# Nanobody mutations against a Desulfosarcina cofactor biosynthesis protein

A tyrosine on a helix, with strands and loops nearby, was the landmark of the site on this target, a dinitrogenase iron-molybdenum cofactor biosynthesis domain-containing protein from Desulfosarcina. All structures and binding effects described here were computed, not measured, and may be mistaken.

Target sequence: MTKIAIPTFRKRVSPVFDTCKHMLVINCKNGSEVGRESIFLDNMTLNERCRIIENLGVTVIICGGISEAFGKILKCVKIELTNGIAGEVEDVLSAYLDGCLDTPKFYMPGFNPNGERK

Starting nanobody (VHH): QVQLVESGGGLVQAGDSLTLSCAASGRTDDIRAMGWFRQHPGKEREFVASIRVALEKPYYADSVKGRFTISRDDVKNMVYLQMNSLKPEDTAVYYCAARNSPRRLKSVSDVDYWGQGTQVTVSS

A model of the two together, with the target as the first chain:
């Protein structure tokens, strides 16, 4: 169905995707979570991270900070990317599944969503 | 810009079924949700159903839940509304709607692009 990846630091969305050690992958069927697994990314290059994402069949990424370099690498994979997100992973995931993630309480400090519009 | 074109409206009898279609064209790669609203004579547009593109999660107004089904063809950029067990109170102009942010369609204010509308008339 749909696989959602969220880079994590403890219980929160990781502020940096490029070097995060943990990524949560959530399996969704009919818009509801049906399973999850934790992926350990430590010491992986950006290309290795992209390969794991592709091999897992991830189609949605919700993350905090991401570099331009990693963004370019991820361009080769068909993914809905939502970056600039901060908060508790469970709150962020719940908001995404309910269609309510696009609110300022989940924005990283200094994030400007207008760069995604116009 | 995105253009939405509805089809499939018409006159039917109470209890009949009808399928509405909406074709999206233009800059469709930014569309995150699509759906349907309807407008009864003399009333404001009201939400009917929507579907999120990536999550493929449908949402329905209470008045149509169990009778209407929304679906999407990703390849053709089409969204469909299968309307079963139609009632005279379903008579309205049905509008296709689209949103280009990662938020579900819930109300008129959420809509970024509208279609021209297609009339559905259900006679008793």
């Amino acid at each position: 169905m749909t696989k959602i990846a969220i880079p994590t630091f403890r219980k929160r969305v990781s502020p940096v995707f490029d070097t995060c050690k943990h990524m949560l992958v959530i399996n969704c069927k009919n818009g509801s979570e049906v399973g999850r697994e934790s992926i350990f990314l430590d010491n992986m290059t950006l290309n290795e991270r992209c390969r794991i994402i592709e091999n897992l069949g991830v189609t949605v990424i919700i993350c905090g900070g991401i570099s331009e370099a990693f963004g370019k690498i991820l361009k080769c994979v068909k993914i809905e990317l939502t970056n600039g997100i901060a908060g508790e992973v469970e709150d962020v995931l719940s908001a995404y599944l309910d269609g309510c993630l696009d609110t300022p309480k989940f924005y990283m400090p200094g994030f400007n969503p207008n760069g995604e519009r116009k | 810009q995105v253009q939405l074109v509805e089809s499939g409206g018409g006159l039917v009898q109470a209890g009949d079924s009808l399928t509405l279609s909406c074709a999206a064209s233009g800059r469709t790669d930014d569309i995150r949700a699509m759906g349907w609203f309807r407008q009864h004579p003399g009333k404001e547009r009201e939400f009917v159903a929507s579907i999120r593109v990536a999550l493929e999660k449908p949402y329905y107004a209470d008045s149509v839940k169990g009778r209407f089904t929304i679906s999407r063809d990703d390849v053709k950029n089409m969204v469909y509304l299968q309307m079963n067990s139609l009632k005279p109170e379903d008579t309205a102009v049905y509008y296709c709607a689209a949103r280009n942010s990662p938020r579900r369609l819930k109300s008129v204010s959420d809509v970024d692009y509208w279609g021209q509308g297609t009339q559905v008339t259900v006679s008793s």

Numbering ran sequentially along each chain, without an antibody scheme. At the start, binder R52 and K57 hydrogen-bonded to the backbone of target Y96 and L97, respectively, and binder L55 lay against both. Binder R32 and A54 met target E80, while binder R103 and R104 rested on target D102 and G99.

## L55T, K57V and Y59N

Computed binding went down with L55T, K57V and Y59N in CDR2. The mutant could not be placed reliably on the target, so its new contacts were unknown. Threonine probably covered target Y96 and L97 less well than leucine, and valine could not supply lysine's hydrogen bond. Binder Y59 had only grazed the target.

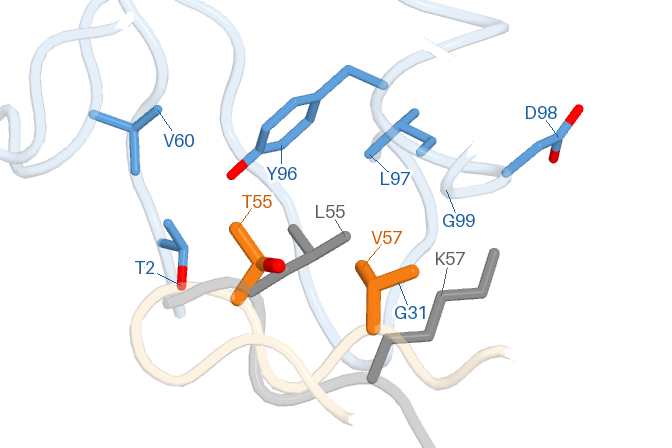
L55T and K57V near target Y96 and L97, with old side chains gray, new ones orange and target residues blue. Here and below, any dashes link polar atoms that lie close in one sampled model; the text goes by what most predictions agree on, which may be fewer bonds.

## R52W and S101I

The pair R52W and S101I was predicted to weaken binding relative to the starting design. Binder S101 in CDR3 had no lasting contact, whereas R52 had bonded to the backbone of target Y96. No dependable pose emerged, but a rigid tryptophan plausibly lacked arginine's reach to that backbone.

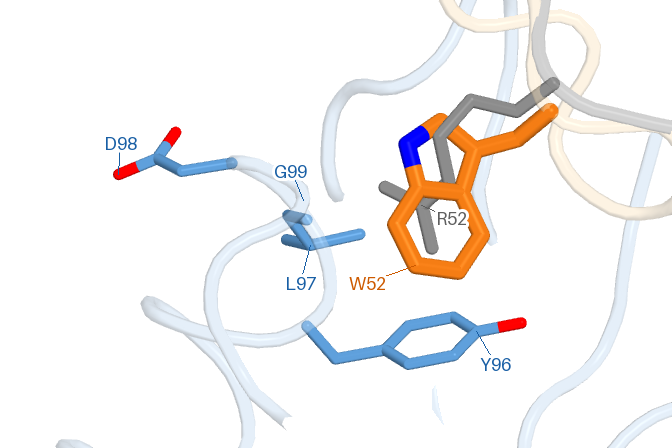
R52W beside target Y96, L97, D98 and G99.

## L55Q, K57N and P102Y

With L55Q, K57N and P102Y, computed binding went down sharply. The binder's position became uncertain. Glutamine put a polar amide where leucine had covered target Y96 and L97, and asparagine may have fallen short of the L97 backbone. Tyrosine also added bulk where binder P102 had brushed target E80 and T82.

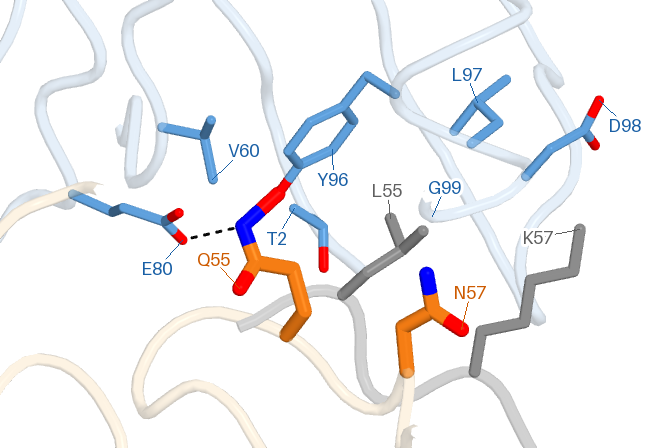
L55Q and K57N near target T2, Y96 and L97.

## R99L, P102T and R104A

The CDR3 mutations R99L, P102T and R104A were predicted to strengthen binding greatly, and this mutant became the current lead. Binder T102 settled against target Y96, where proline had only skimmed target E80 and T82, and binder R52 gained a hydrogen bond to the target's L97 backbone. Binder A104 kept little of arginine's contact with target G99, and binder position 99 made no steady contact either way. Removing proline may have let the loop fit better, though no mutation was tested alone.

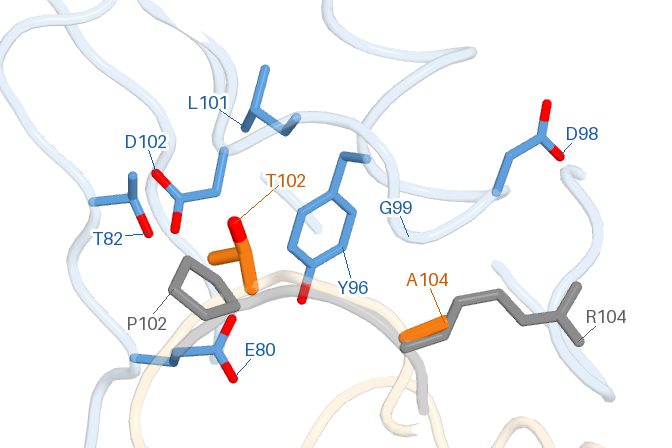
P102T and R104A among target E80, T82, Y96 and G99.

## D30S and P58T

Computed binding went up with D30S in CDR1 and P58T in CDR2, and both were carried forward. Neither position touched the target consistently before or after, so the contacts did not explain the gain.

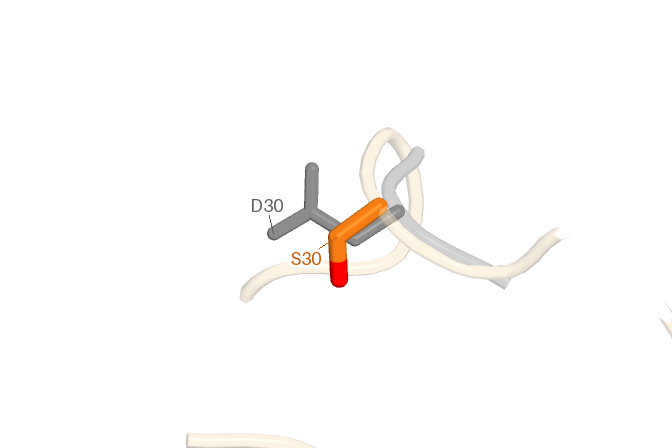
D30S, with no target residue near enough to be drawn.

## R32N, R52Y and L55N

Combining R32N, R52Y and L55N was predicted to weaken binding severely. In the current lead, binder R32 lay on target E80 and hydrogen-bonded to T82 and the L81 backbone. Binder R52 held the backbone of target Y96 and L97, and binder L55 nestled among target C28, G31, Y96 and L97. The mutant had no reliable pose, perhaps because it gave up long hydrogen-bond donors and nonpolar packing at once.

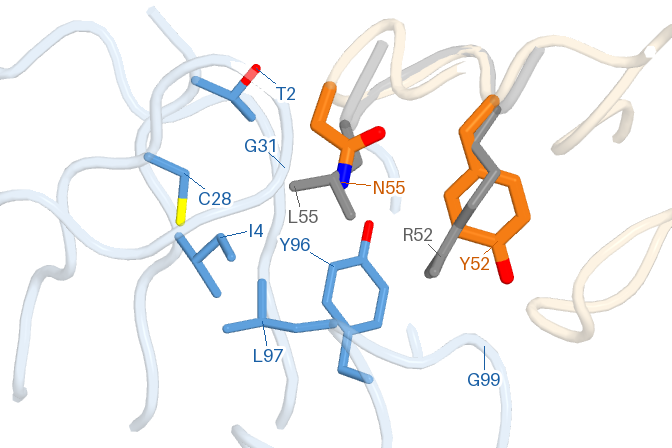
L55N and R52Y, laid onto the earlier design's pose, near target C28, G31, Y96 and L97.

## A33S, A104I and D112N

A33S, A104I and D112N sent computed binding up and joined the current lead. Binder A104 had shared a backbone hydrogen bond with target G99; isoleucine instead lay against target D98 and G99. Binder R32 gained a salt bridge to target E80, binder L55 traded target C28 and G31 for T2, and binder K57 lost its bond to target L97. Binder positions 33 and 112 made no steady contact, so isoleucine's larger surface was a plausible but unisolated contributor.

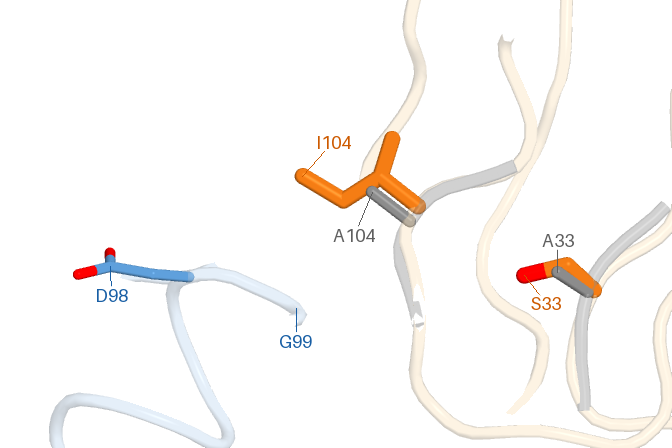
A104I and A33S, shown with target D98 and G99.

## S101H and T102M

The mutant carrying S101H and T102M was predicted to bind more weakly than the current lead. Binder M102 kept threonine's contact with target Y96, reached target L101 and formed a backbone hydrogen bond with target D102. Binder H101, like serine, only skimmed the surface. Binder I104 lost target D98, so the longer methionine may have shifted the loop, but the added contacts left the decline largely unexplained.

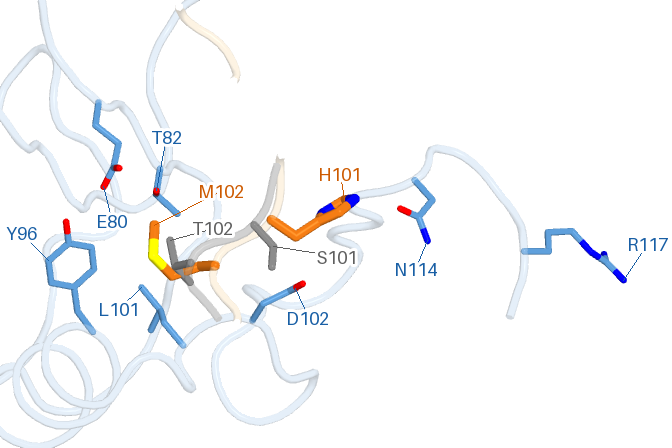
T102M and S101H near target Y96, L101, D102 and N114.

## S30T, R52S and A54R

Computed binding fell steeply with S30T, R52S and A54R. The complex could not be modelled with confidence. Serine was probably too short to replace binder R52 at the backbone of target Y96 and L97. Binder A54 had sat against target E80 with its backbone bonded to target T2, so arginine may have been crowded there despite the acid's complementary charge.

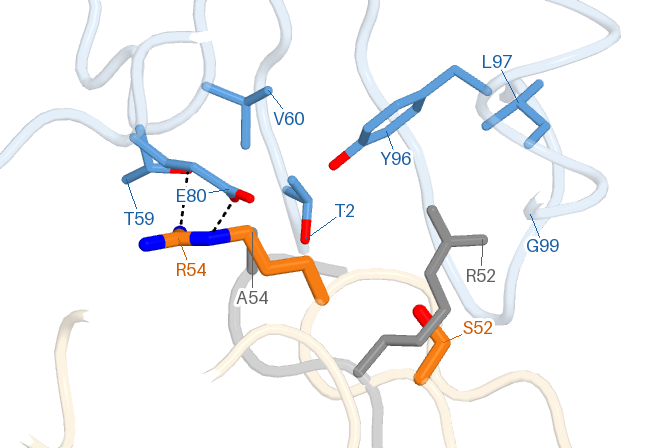
A54R and R52S near target T2, E80, Y96 and L97.

## R52I, K57E and N100L

A large predicted weakening of binding followed R52I, K57E and N100L. No trustworthy pose was found. Isoleucine's side chain could not donate the hydrogen bonds that arginine had made to target Y96 and L97. Glutamate reversed the charge of binder K57, which had rested on target G31, while binder N100 had no stable contact to lose.

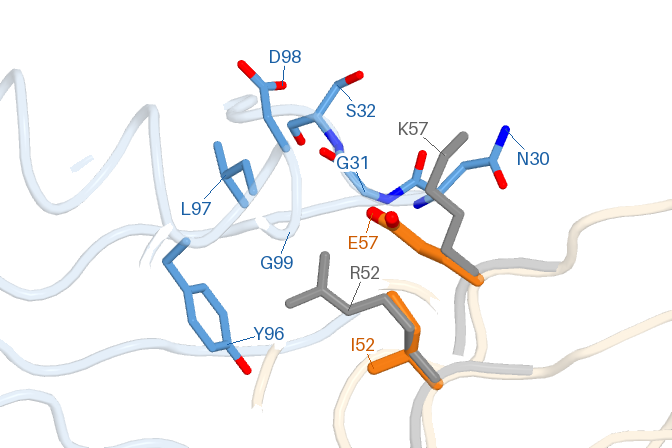
R52I and K57E, laid onto the earlier design's pose, near target G31, Y96 and L97.

## S30F, S101W and R103I

When S30F, S101W and R103I were introduced, computed binding went down. Binder W101 spread over target D102, P113 and R117, where serine had hardly touched, and binder F30 grazed target K118. However, binder I103 lost arginine's salt bridge to target D102, and packing on target T2 and D98 also disappeared. These losses apparently outweighed the aromatic contacts and new hydrogen bonds from binder N100 and T102.

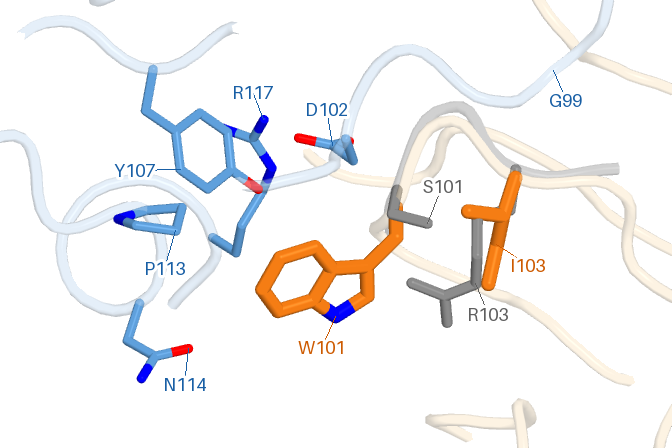
S101W and R103I near target G99, D102, P113 and R117.

## R27D, K57S and R103Y

R27D, K57S and R103Y were together predicted to weaken binding greatly. Binder Y103 hydrogen-bonded to the backbone of target D102 in place of the salt bridge, and binder S57 scarcely reached target G31, where lysine had rested. Binder position 27 stayed without a steady partner. Each mutation removed a positive charge, which may have mattered near the acidic target residues E80, D98 and D102.

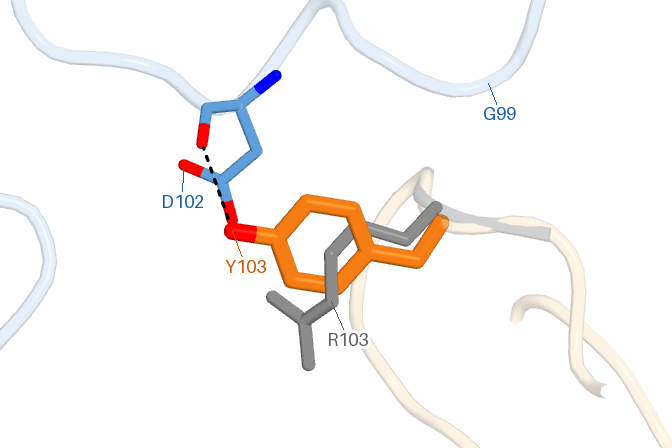
R103Y beside target G99 and D102.

## L55F, T102I and R103W

Computed binding went far down for L55F, T102I and R103W. The mutant's placement was unresolved. Phenylalanine may have been too bulky for leucine's spot among target T2, Y96 and L97. Isoleucine also removed a hydroxyl beside target Y96, and tryptophan could not pair with the charge of target D102.

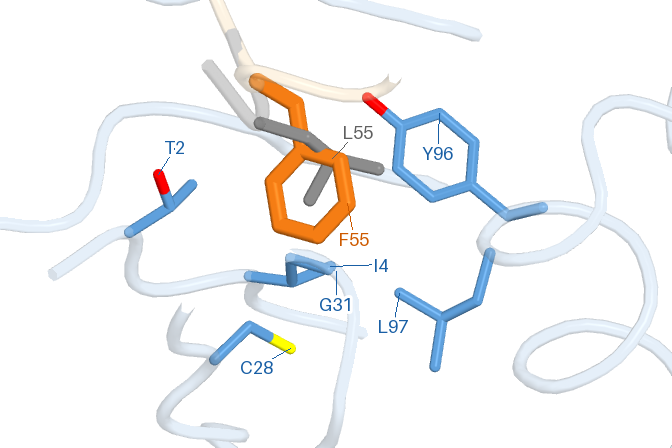
L55F among target T2, I4, Y96 and L97.

## A54N, L55M and S101E

The set A54N, L55M and S101E was predicted to weaken binding by a wide margin. Without a credible pose, the cause remained open. Asparagine may have crowded alanine's place by target T2 and E80, methionine may have fitted target Y96 and L97 less snugly than branched leucine, or glutamate may have repelled target D102.

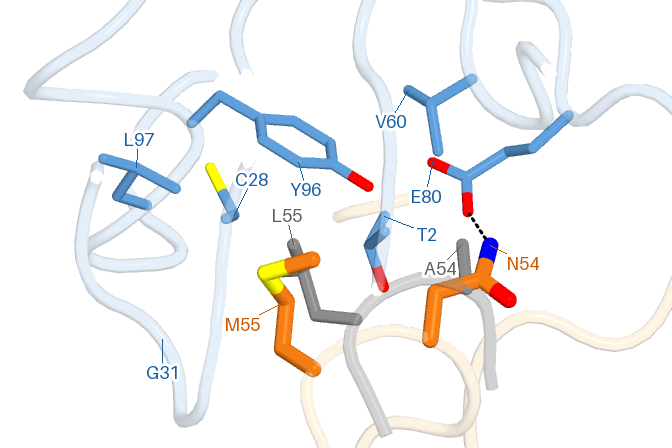
L55M and A54N near target T2, E80, Y96 and L97.

## L55F, N100Y and T102F

With L55F, N100Y and T102F, computed binding dropped heavily. No convincing arrangement of the complex was obtained. Binder L55 and T102 had both leaned on target Y96, so larger rings at these positions could have obstructed the approach to it. Binder N100 had made no regular contact.

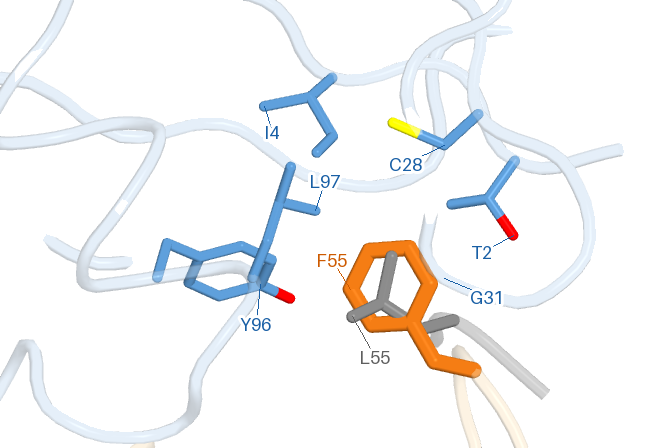
L55F with target C28, G31, Y96 and L97.

## R27Q, R32K and S101Y

R27Q, R32K and S101Y brought computed binding down. Binder K32 still lay on target E80 and bonded to target T82, but lost the E80 salt bridge and the bond to the L81 backbone. Lysine's amine probably could not span the partners that arginine's broad guanidinium had reached. Binder Y101 pressed on target D102 more firmly than serine, and binder Q27 made no steady contact. Elsewhere, binder R52 lost its bond to target L97, and binder I104 its packing on target D98 and G99.

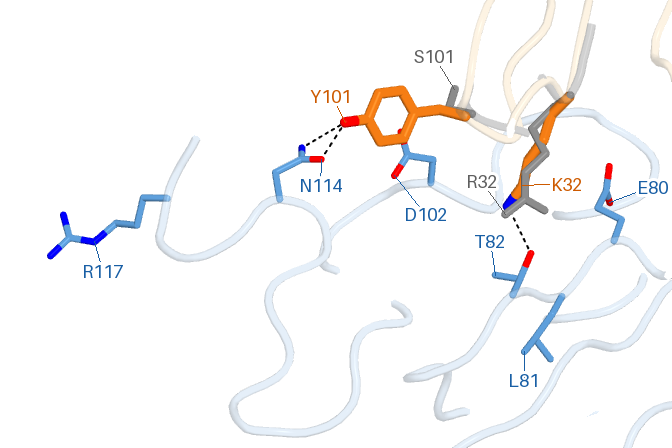
R32K and S101Y near target E80, L81, T82 and D102.

## The final design and what the target wanted

The best design carried D30S, A33S, P58T, R99L, P102T, R104I (by way of alanine) and D112N. Its computed binding was far above that of the start, and its interface was modelled confidently, including a salt bridge from framework D74 to target K78.

Final sequence: QVQLVESGGGLVQAGDSLTLSCAASGRTDSIRSMGWFRQHPGKEREFVASIRVALEKTYYADSVKGRFTISRDDVKNMVYLQMNSLKPEDTAVYYCAALNSTRILKSVSDVNYWGQGTQVTVSS

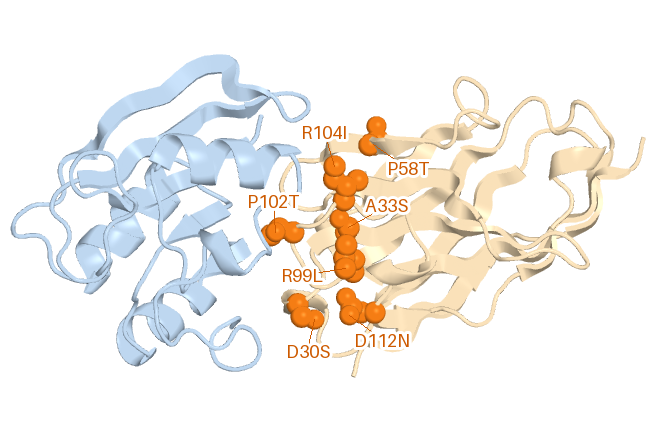
The whole final complex, with the target pale blue, the binder pale orange and side chains that differ from the start as orange spheres.

The predictions favored arginine at binder position 32 for target E80, L81 and T82, at 52 for the backbone of target Y96 and L97, and at 103 for the charge of target D102. For packing, they favored a small binder A54 by target T2 and E80, moderately sized binder L55 and T102 against target Y96, a long binder K57 by target G31, and an aliphatic binder I104 over target D98 and G99.

Because mutations always came in groups, these preferences were inferences. The predictions argued against replacing those arginines, enlarging binder positions 54 or 102, or exchanging binder L55 for polar residues, methionine or phenylalanine. Larger side chains at binder position 101 never accompanied a predicted gain, even when they added contact.